Biochemist: The target is the bacterial molybdopterin synthase sulfur carrier subunit: MKLLYFAIVRERLKRSEEDIDFTGTVAELRKVLIEKYPELEPILQRVKFAVNEEYVEDEYMLRGEERVAIIPPVSGG

The starting binder is a nanobody, numbered sequentially along its chain: QVQLQESGGGLVQPGGSLRLSCAASGFTSDNDYLSWVRQAPGEGREWVSVIDVGTDFSYYVDSVKGRFTIARDNVKNTLYLLMDSLKSDDTAVYYCAKTSYDDDLEPSDYWGQGTQVTVSS

This is the structural model for those sequences.
């Protein structure tokens, strides 16, 4: 699975992508990312996830071969 | 401080096309988003399309996918929205916006004055 990082997440991680070995829901991936990068929890709690250029919900099942975009919010509300 | 100025709005028939422009003066960062946001009368704001300044990766709300295209010209510091196959539901004021993030990772938006798009039915 390849994660694609944008905006402030890309800047803080100093990379635009990362390869990980993961299968599970988007909700579970969010938790994995927060555990790996706890300093980014405020933004990681609020990012949206996209697969094949379409937003996916927390219940979406990732099989481990996807390219997943990690998209920070454009507004606080 | 960034200043954003939209242009290119107007009255168009259903099925028509328009190109919106947003001239940006001031600083933009690779960590920013640039966006087109619309607001129809009596409705909330809708982020129509967003482009990541650092990568030029873009995305769209489902209702405009395949009809609208966001583009950026780095030399002119100008953001575009190319709108094709316009429908009456696209009638709104369209704003250009820049999103930046503070030390607490909270997004803050900077807005233009807006340009009216009216699709007559």
């Amino acid at each position: 699975m390849k994660l694609l990082y944008f905006a402030i997440v890309r800047e803080r991680l100093k990379r635009s992508e990362e390869d990980i070995d993961f299968t599970g829901t988007v909700a579970e991936l969010r938790k994995v990312l927060i555990e790996k990068y706890p300093e980014l929890e405020p933004i990681l709690q609020r990012v949206k996830f996209a697969v094949n250029e379409e937003y996916v919900e927390d219940e979406y099942m990732l099989r481990g071969e996807e390219r997943v975009a990690i998209i920070p919010p454009v507004s606080g509300g | 401080q960034v200043q954003l100025q939209e242009s290119g709005g107007g009255l168009v028939q259903p099925g028509g096309s328009l190109r919106l422009s947003c001239a940006a003066s001031g600083f933009t960062s690779d960590n920013d988003y640039l966006s087109w946001v619309r607001q129809a009368p009596g409705e909330g704001r809708e982020w129509v399309s967003v482009i990541d300044v650092g990568t030029d990766f873009s995305y769209y709300v489902d209702s405009v996918k395949g009809r609208f295209t966001i583009a950026r010209d780095n030399v002119k510091n100008t953001l575009y929205l190319l709108m094709d196959s316009l429908k009456s539901d696209d009638t709104a004021v369209y704003y250009c916006a820049k999103t930046s993030y503070d030390d607490d990772l909270e997004p803050s938006d900077y807005w233009g004055q807006g340009t009216q798009v009216t699709v007559s039915s």

Structural biologist: Every structure and binding effect we discuss is a computational prediction, not a measurement.

Biochemist: The first round makes F57Y and D109T in the binder. F57 in CDR2 rests on target F6, while D109 in CDR3 grazes target V74 and S75. Should binding rise or fall?

Structural biologist: It is predicted to fall, so the starting design stays. Y57 adds target E53 and A69, and T109 hydrogen-bonds to the V74 backbone. Binder T55 loses target R10, but the contacts don't clearly explain the decline.

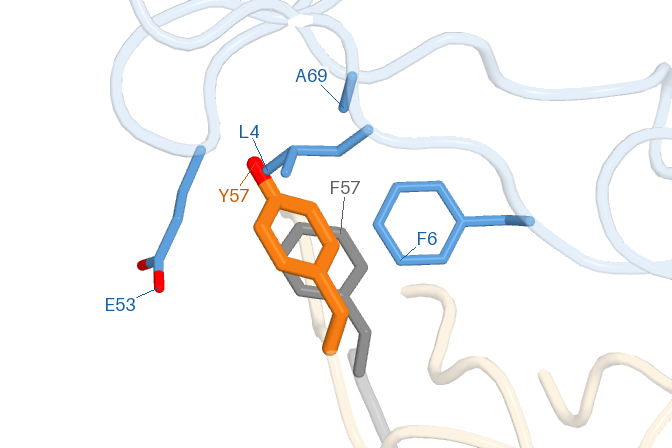
F57Y near target L4, F6, E53 and A69, with the old side chain gray, the new one orange and target residues blue. Only one of the repeated predictions is pictured each time, with dashes for its possible hydrogen bonds; the text follows the consensus of the predictions, so the two can differ.

Biochemist: Next, those two changes come with N31Y in CDR1, where N31 touches target E11. Is this a stronger or weaker candidate?

Structural biologist: Stronger, by prediction, and all three changes carry forward. Y31 lies against target R10 as well as E11. Only N31Y separates this from the first variant, so it earns the credit, probably because a ring covers more of those long side chains.

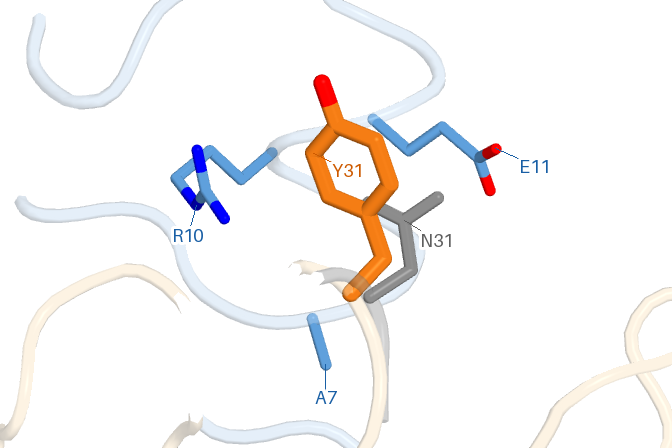
N31Y beside target A7, R10 and E11.

Biochemist: Now Y31N removes that ring, and T99E replaces a CDR3 threonine that touches target V74 and hydrogen-bonds to its backbone. Is binding worse or better than in the best design so far?

Structural biologist: Far worse in the model, with no reliable placement of the binder. The first variant has N31 and still docks, which implicates T99E. A longer, charged side chain probably fits poorly against target V74.

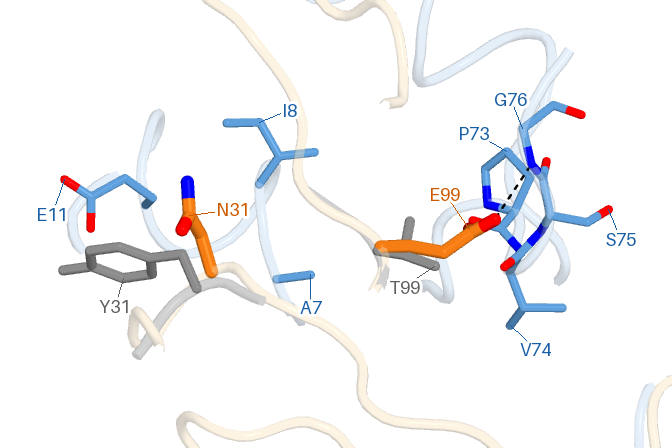
Y31N and T99E with target E11, P73, V74 and S75.

Biochemist: Binder D52 in CDR2 contacts target F6 and hydrogen-bonds to the A7 backbone. Does D52W reduce affinity?

Structural biologist: Yes, predicted affinity drops sharply. W52 touches target F6 and I71, but the hydrogen bond goes, and binder T55 leaves target R10. The site may need a compact polar group.

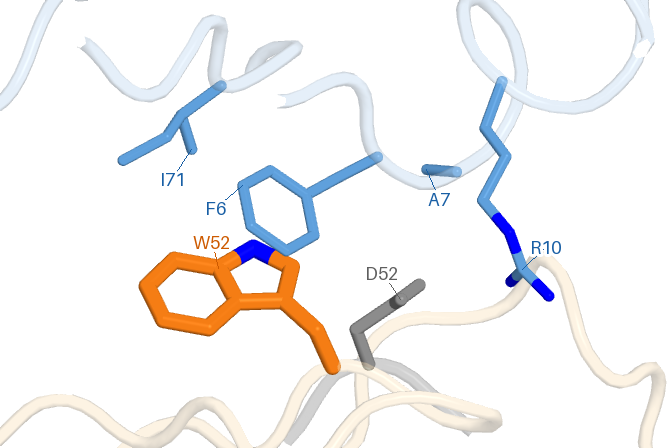
D52W among target F6, A7, R10 and I71.

Biochemist: Then come T55F, T99Y and L105W. Binder T55 touches target F6 and R10, T99 holds target V74, and L105 in CDR3 meets target I8, L40, P42 and I43. Does binding match, exceed or fall short of the best design so far?

Structural biologist: It is predicted to fall far short, and no convincing complex forms. Three larger rings may crowd the interface, though none can be blamed individually.

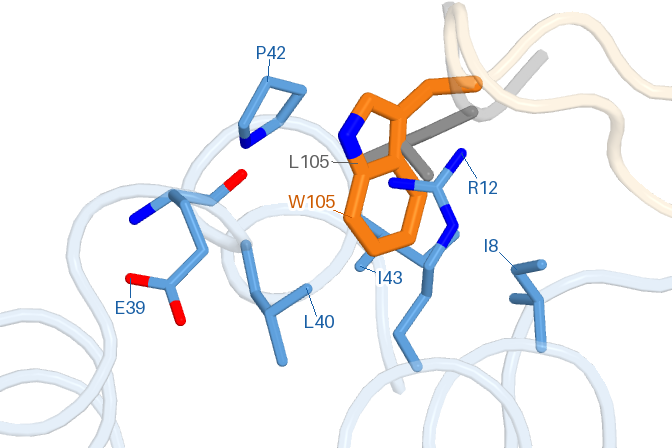
L105W facing target I8, L40, P42 and I43.

Biochemist: Take Y57N, Y59F and L105I. The two CDR2 tyrosines touch target F6 and Y55 respectively, and L105 sits on that hydrophobic helical patch. True or false: these changes boost affinity.

Structural biologist: False; computed affinity goes down. N57 keeps target F6, and F59 spreads across more of the target, including F6, A69 and I71. I105 gains a backbone hydrogen bond with target R46 but leaves the patch, a loss that may outweigh the gains.

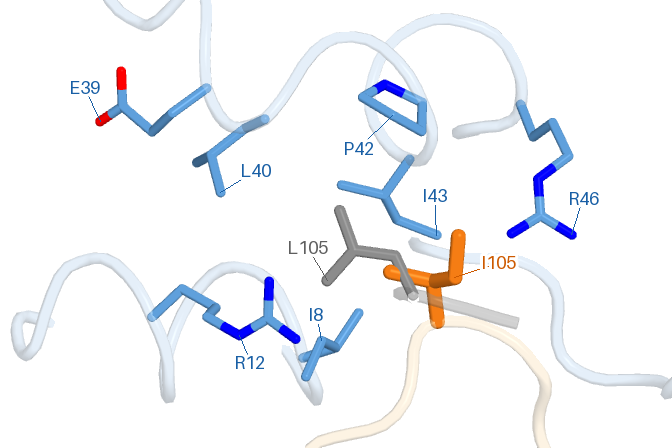
L105I near target I8, L40, I43 and R46.

Biochemist: Binder Y33 in CDR1 touches target A7, P72 and V74 and hydrogen-bonds to the P72 backbone. Would Y33Q raise or lower binding?

Structural biologist: Neither; predicted binding is about the same, and Y33 stays. Q33 keeps the hydrogen bond and the contacts with target A7 and V74, suggesting that a donor with enough reach matters more than the ring.

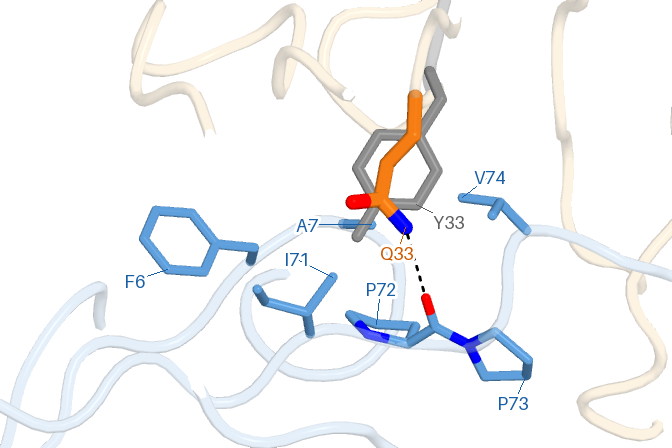
Y33Q beside target A7, P72 and V74.

Biochemist: Binder Y101 in CDR3 nestles against target I8, I43 and P72 and hydrogen-bonds to the P73 backbone. Is Y101M a stronger or weaker candidate?

Structural biologist: Much weaker, the prediction says. M101 touches all four residues but loses the hydrogen bond, and binder L105 slips off target L40. Hydrophobic contact alone apparently cannot replace a rigid ring bearing a hydroxyl.

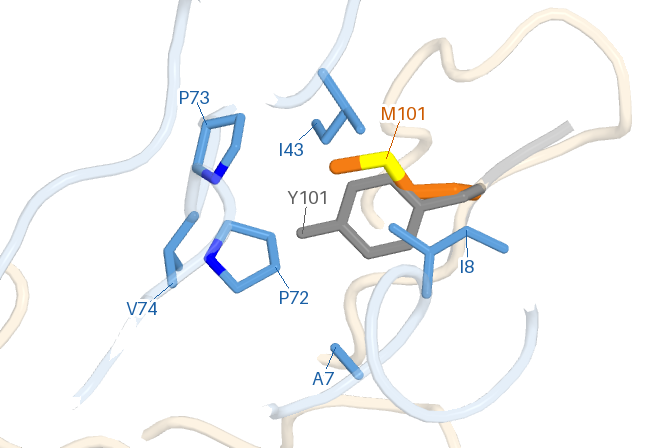
Y101M among target I8, I43, P72 and P73.

Biochemist: The next round makes D52V, T55K and Y57K. All three old residues contact target F6, with D52 also bonding to target A7 and T55 touching target R10. Is binding worse or better?

Structural biologist: Far worse as modelled, without a trustworthy pose. Removing an acid and adding two lysines may make CDR2 too positive to sit beside target R10.

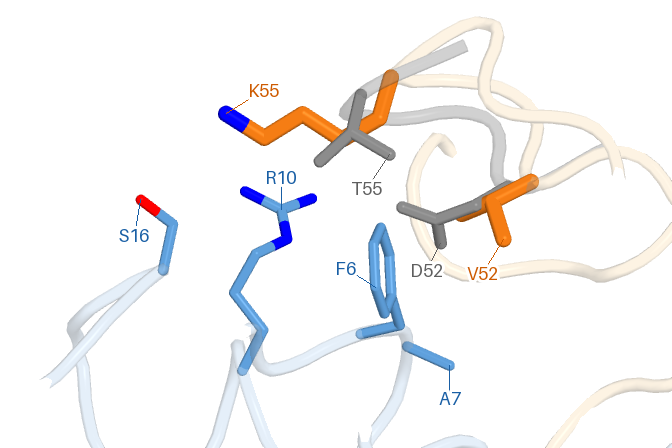
D52V and T55K near target F6, A7, R10 and S16.

Biochemist: D52G alone changes that same aspartate beside target F6 and A7. Does it reduce affinity?

Structural biologist: Yes, expected affinity falls steeply. G52 makes no lasting contact with the target. Since tryptophan also fares badly, aspartate's size and polarity both seem useful, perhaps along with its charge near target R10.

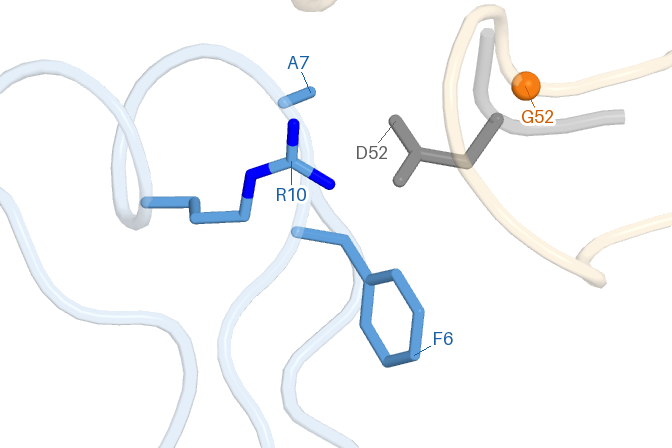
D52G with target F6, A7 and R10.

Biochemist: Now D103S and L105W, both in CDR3. D103 only brushes target R12, and L105 covers target I8, L40, P42 and I43. Does the variant match, exceed or trail the best design so far?

Structural biologist: It exceeds it in predicted binding, and both changes are kept. W105 holds the whole patch, adds target R12 and forms a backbone hydrogen bond with target R46, while S103 has no stable contact. The broader ring plausibly helps, though the two changes aren't separated. This also casts suspicion on T55F or T99Y in the earlier round containing L105W.

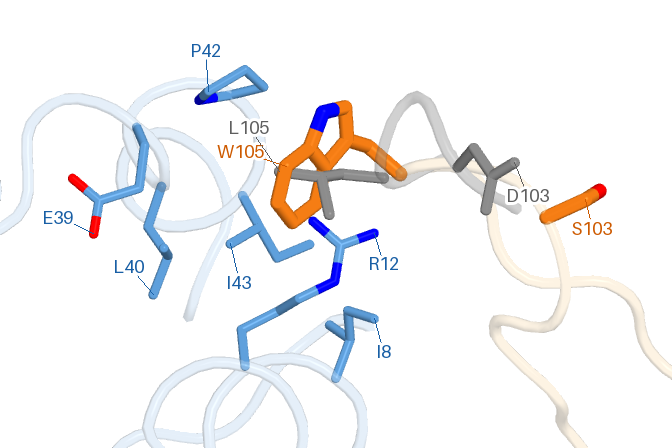
L105W and D103S near target I8, R12, L40, P42 and I43.

Biochemist: Binder Y33 bonds to the target's P72 backbone, and P107 in CDR3 lies against target S75 and G76. True or false: Y33F with P107N boosts affinity.

Structural biologist: False; modelled affinity goes far down. F33 adds target F6 and I71 but cannot make the hydrogen bond. N107 bonds to the target's P73 backbone, while binder Y101 loses its packing against target I43 and P73. Either the missing hydroxyl or a loop loosened without proline could be responsible.

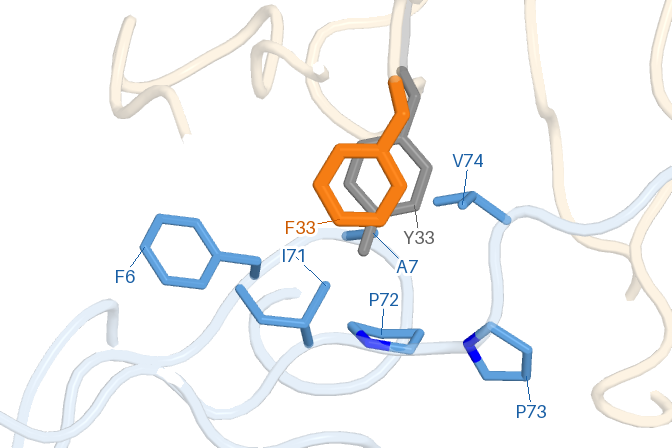
Y33F among target F6, A7, I71, P72 and V74.

Biochemist: Next are Y31N, W105L and E106G. Y31 touches target A7, R10 and E11, W105 covers the helical patch, and E106 forms a salt bridge with target R46. Should binding rise or fall?

Structural biologist: It is expected to fall a long way, and the binder finds no dependable position. Giving up two rings and a salt bridge probably removes too much support at once.

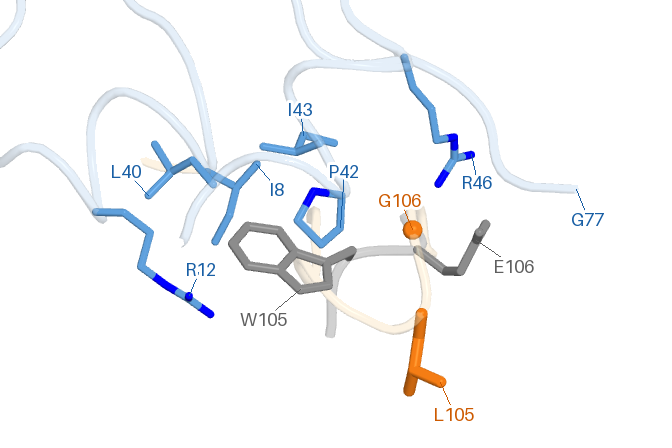
W105L and E106G, laid onto the earlier design's pose, with target I8, L40, I43 and R46.

Biochemist: Binder V50 in CDR2 touches only target V74. Would V50W be a stronger or weaker candidate?

Structural biologist: Stronger in the prediction, making it the best design so far. W50 keeps target V74, reaches I71 and hydrogen-bonds to Y55, while binder K65 gains a salt bridge with target E54. The indole seems to fill spare room, offsetting losses that include binder D52's bond to target A7.

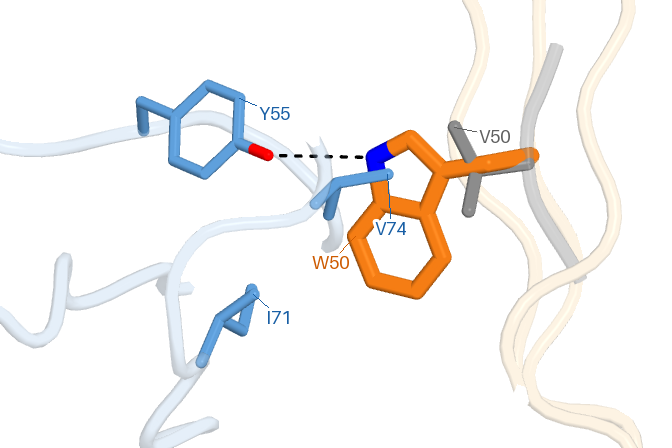
V50W beside target Y55, I71 and V74.

Biochemist: Y33F now comes with Y101R. These tyrosines bond to the target backbone at P72 and P73 respectively, and Y101 also touches target A7, I8 and I43. Is binding worse or better?

Structural biologist: Far worse by prediction, with no credible bound arrangement. Both hydroxyls disappear, and arginine brings charge to a largely nonpolar site; either could be costly.

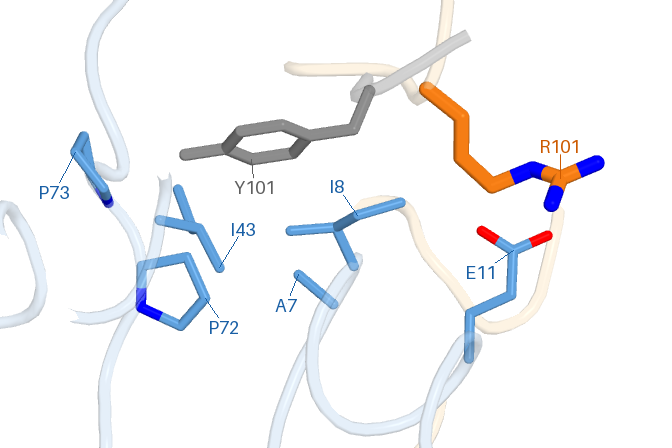
Y101R, laid onto the earlier design's pose, with target I8, I43, P72 and P73.

Biochemist: Binder Y57 now spans target L4, F6, E53 and A69, and T109 hydrogen-bonds to the target's G76 backbone. Do Y57S and T109S reduce affinity?

Structural biologist: Yes, computed affinity decreases greatly, and the pose is uncertain. Serine preserves a hydroxyl at 109 but cannot cover a ring's area at 57, so I suspect Y57S more.

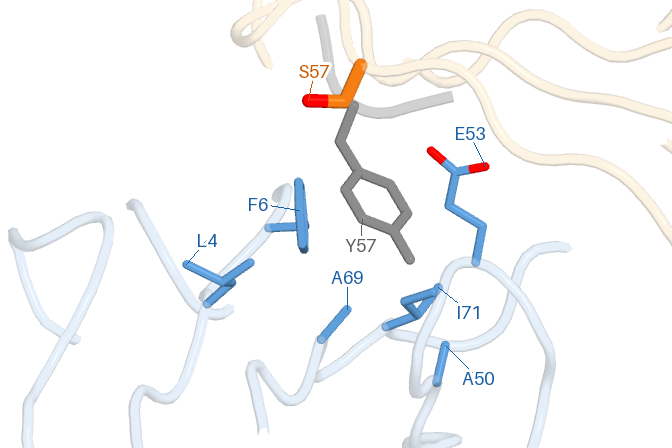
Y57S facing target L4, F6, E53 and A69.

Biochemist: G54A changes a CDR2 glycine that skims target R10, and Y57D replaces that same tyrosine. Does the pair retain, exceed or fall short of the current binding?

Structural biologist: It falls far short in the model, which settles on no clear complex. Aspartate would cover less of target F6 and might repel target E53, though alanine could also strain the loop.

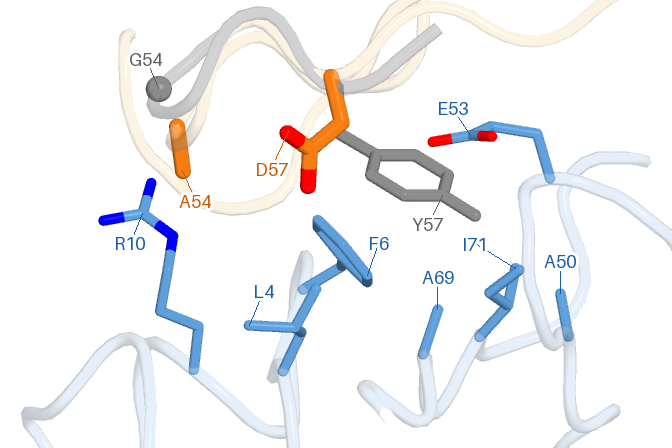
Y57D and G54A, laid onto the earlier design's pose, with target F6, R10, E53 and A69.

Biochemist: Consider Y57A, P107E and T109N. Y57 covers the surface around target F6, while P107 and T109 both engage target G76. True or false: affinity improves.

Structural biologist: False; predicted affinity plunges, leaving no pose reliable enough to read. The changes may disturb the hold on both the target's F6 surface and its tail, but their shares are unknown.

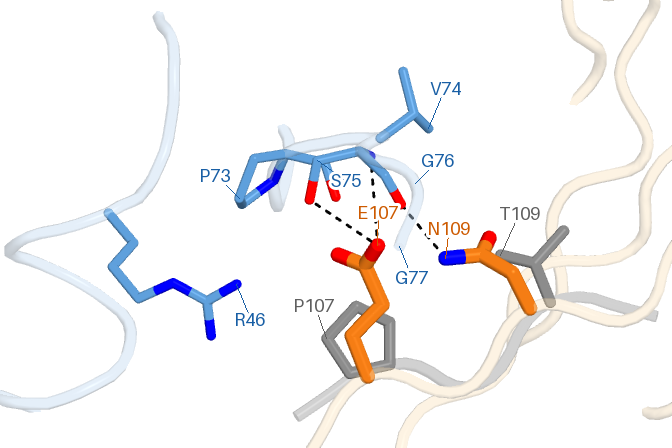
P107E and T109N near target R46, V74, S75 and G76.

Biochemist: And Y57K alone, replacing the ring against target L4, F6, E53 and A69? Would it raise or lower binding?

Structural biologist: Lower it greatly, according to the prediction. K57 keeps target F6 and forms a salt bridge with E53, but loses L4 and A69. Binder W50 also loses target Y55 and I71. One charge pair seems a poor trade for broad aromatic packing.

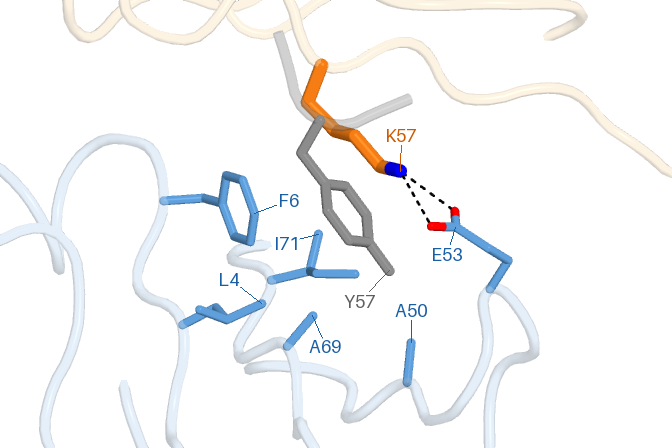
Y57K beside target L4, F6, E53 and A69.

Biochemist: Which design is best overall?

Structural biologist: The one carrying N31Y, V50W, F57Y, D103S, L105W and D109T. It is predicted to bind far better than the start, with a confidently modelled interface: QVQLQESGGGLVQPGGSLRLSCAASGFTSDYDYLSWVRQAPGEGREWVSWIDVGTDYSYYVDSVKGRFTIARDNVKNTLYLLMDSLKSDDTAVYYCAKTSYDSDWEPSTYWGQGTQVTVSS

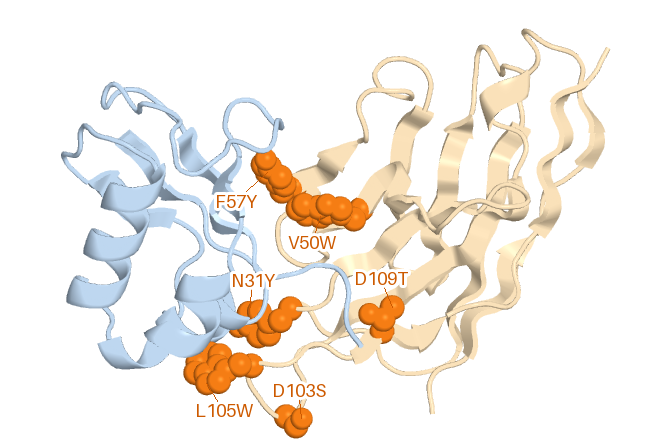
The final complex, with the target pale blue, the binder pale orange and side chains that differ from the start as orange spheres.

Biochemist: What does this target want from a binder?

Structural biologist: The predictions favor broad aromatic side chains at four binder positions: Y31 against target R10 and E11, W50 against target Y55, I71 and V74, Y57 over target L4, F6 and A69, and W105 on the target's helical patch of I8, L40, P42 and I43.

They also favor hydrogen bonds to the backbone of the target's tail, P72 through G76, from binder Y33, Y101, T99 and T109. Glutamine serves about as well at 33. The best design also keeps binder D52 beside target F6, and E106 paired with target R46.

They argue against tryptophan or glycine at 52, glutamate at 99, methionine at 101 and lysine at 57. Small residues at 57 and phenylalanine at 33 look risky too, though they appear only alongside other changes. Extra contacts alone are no guarantee, since added bulk seems to help only where the target has room for it.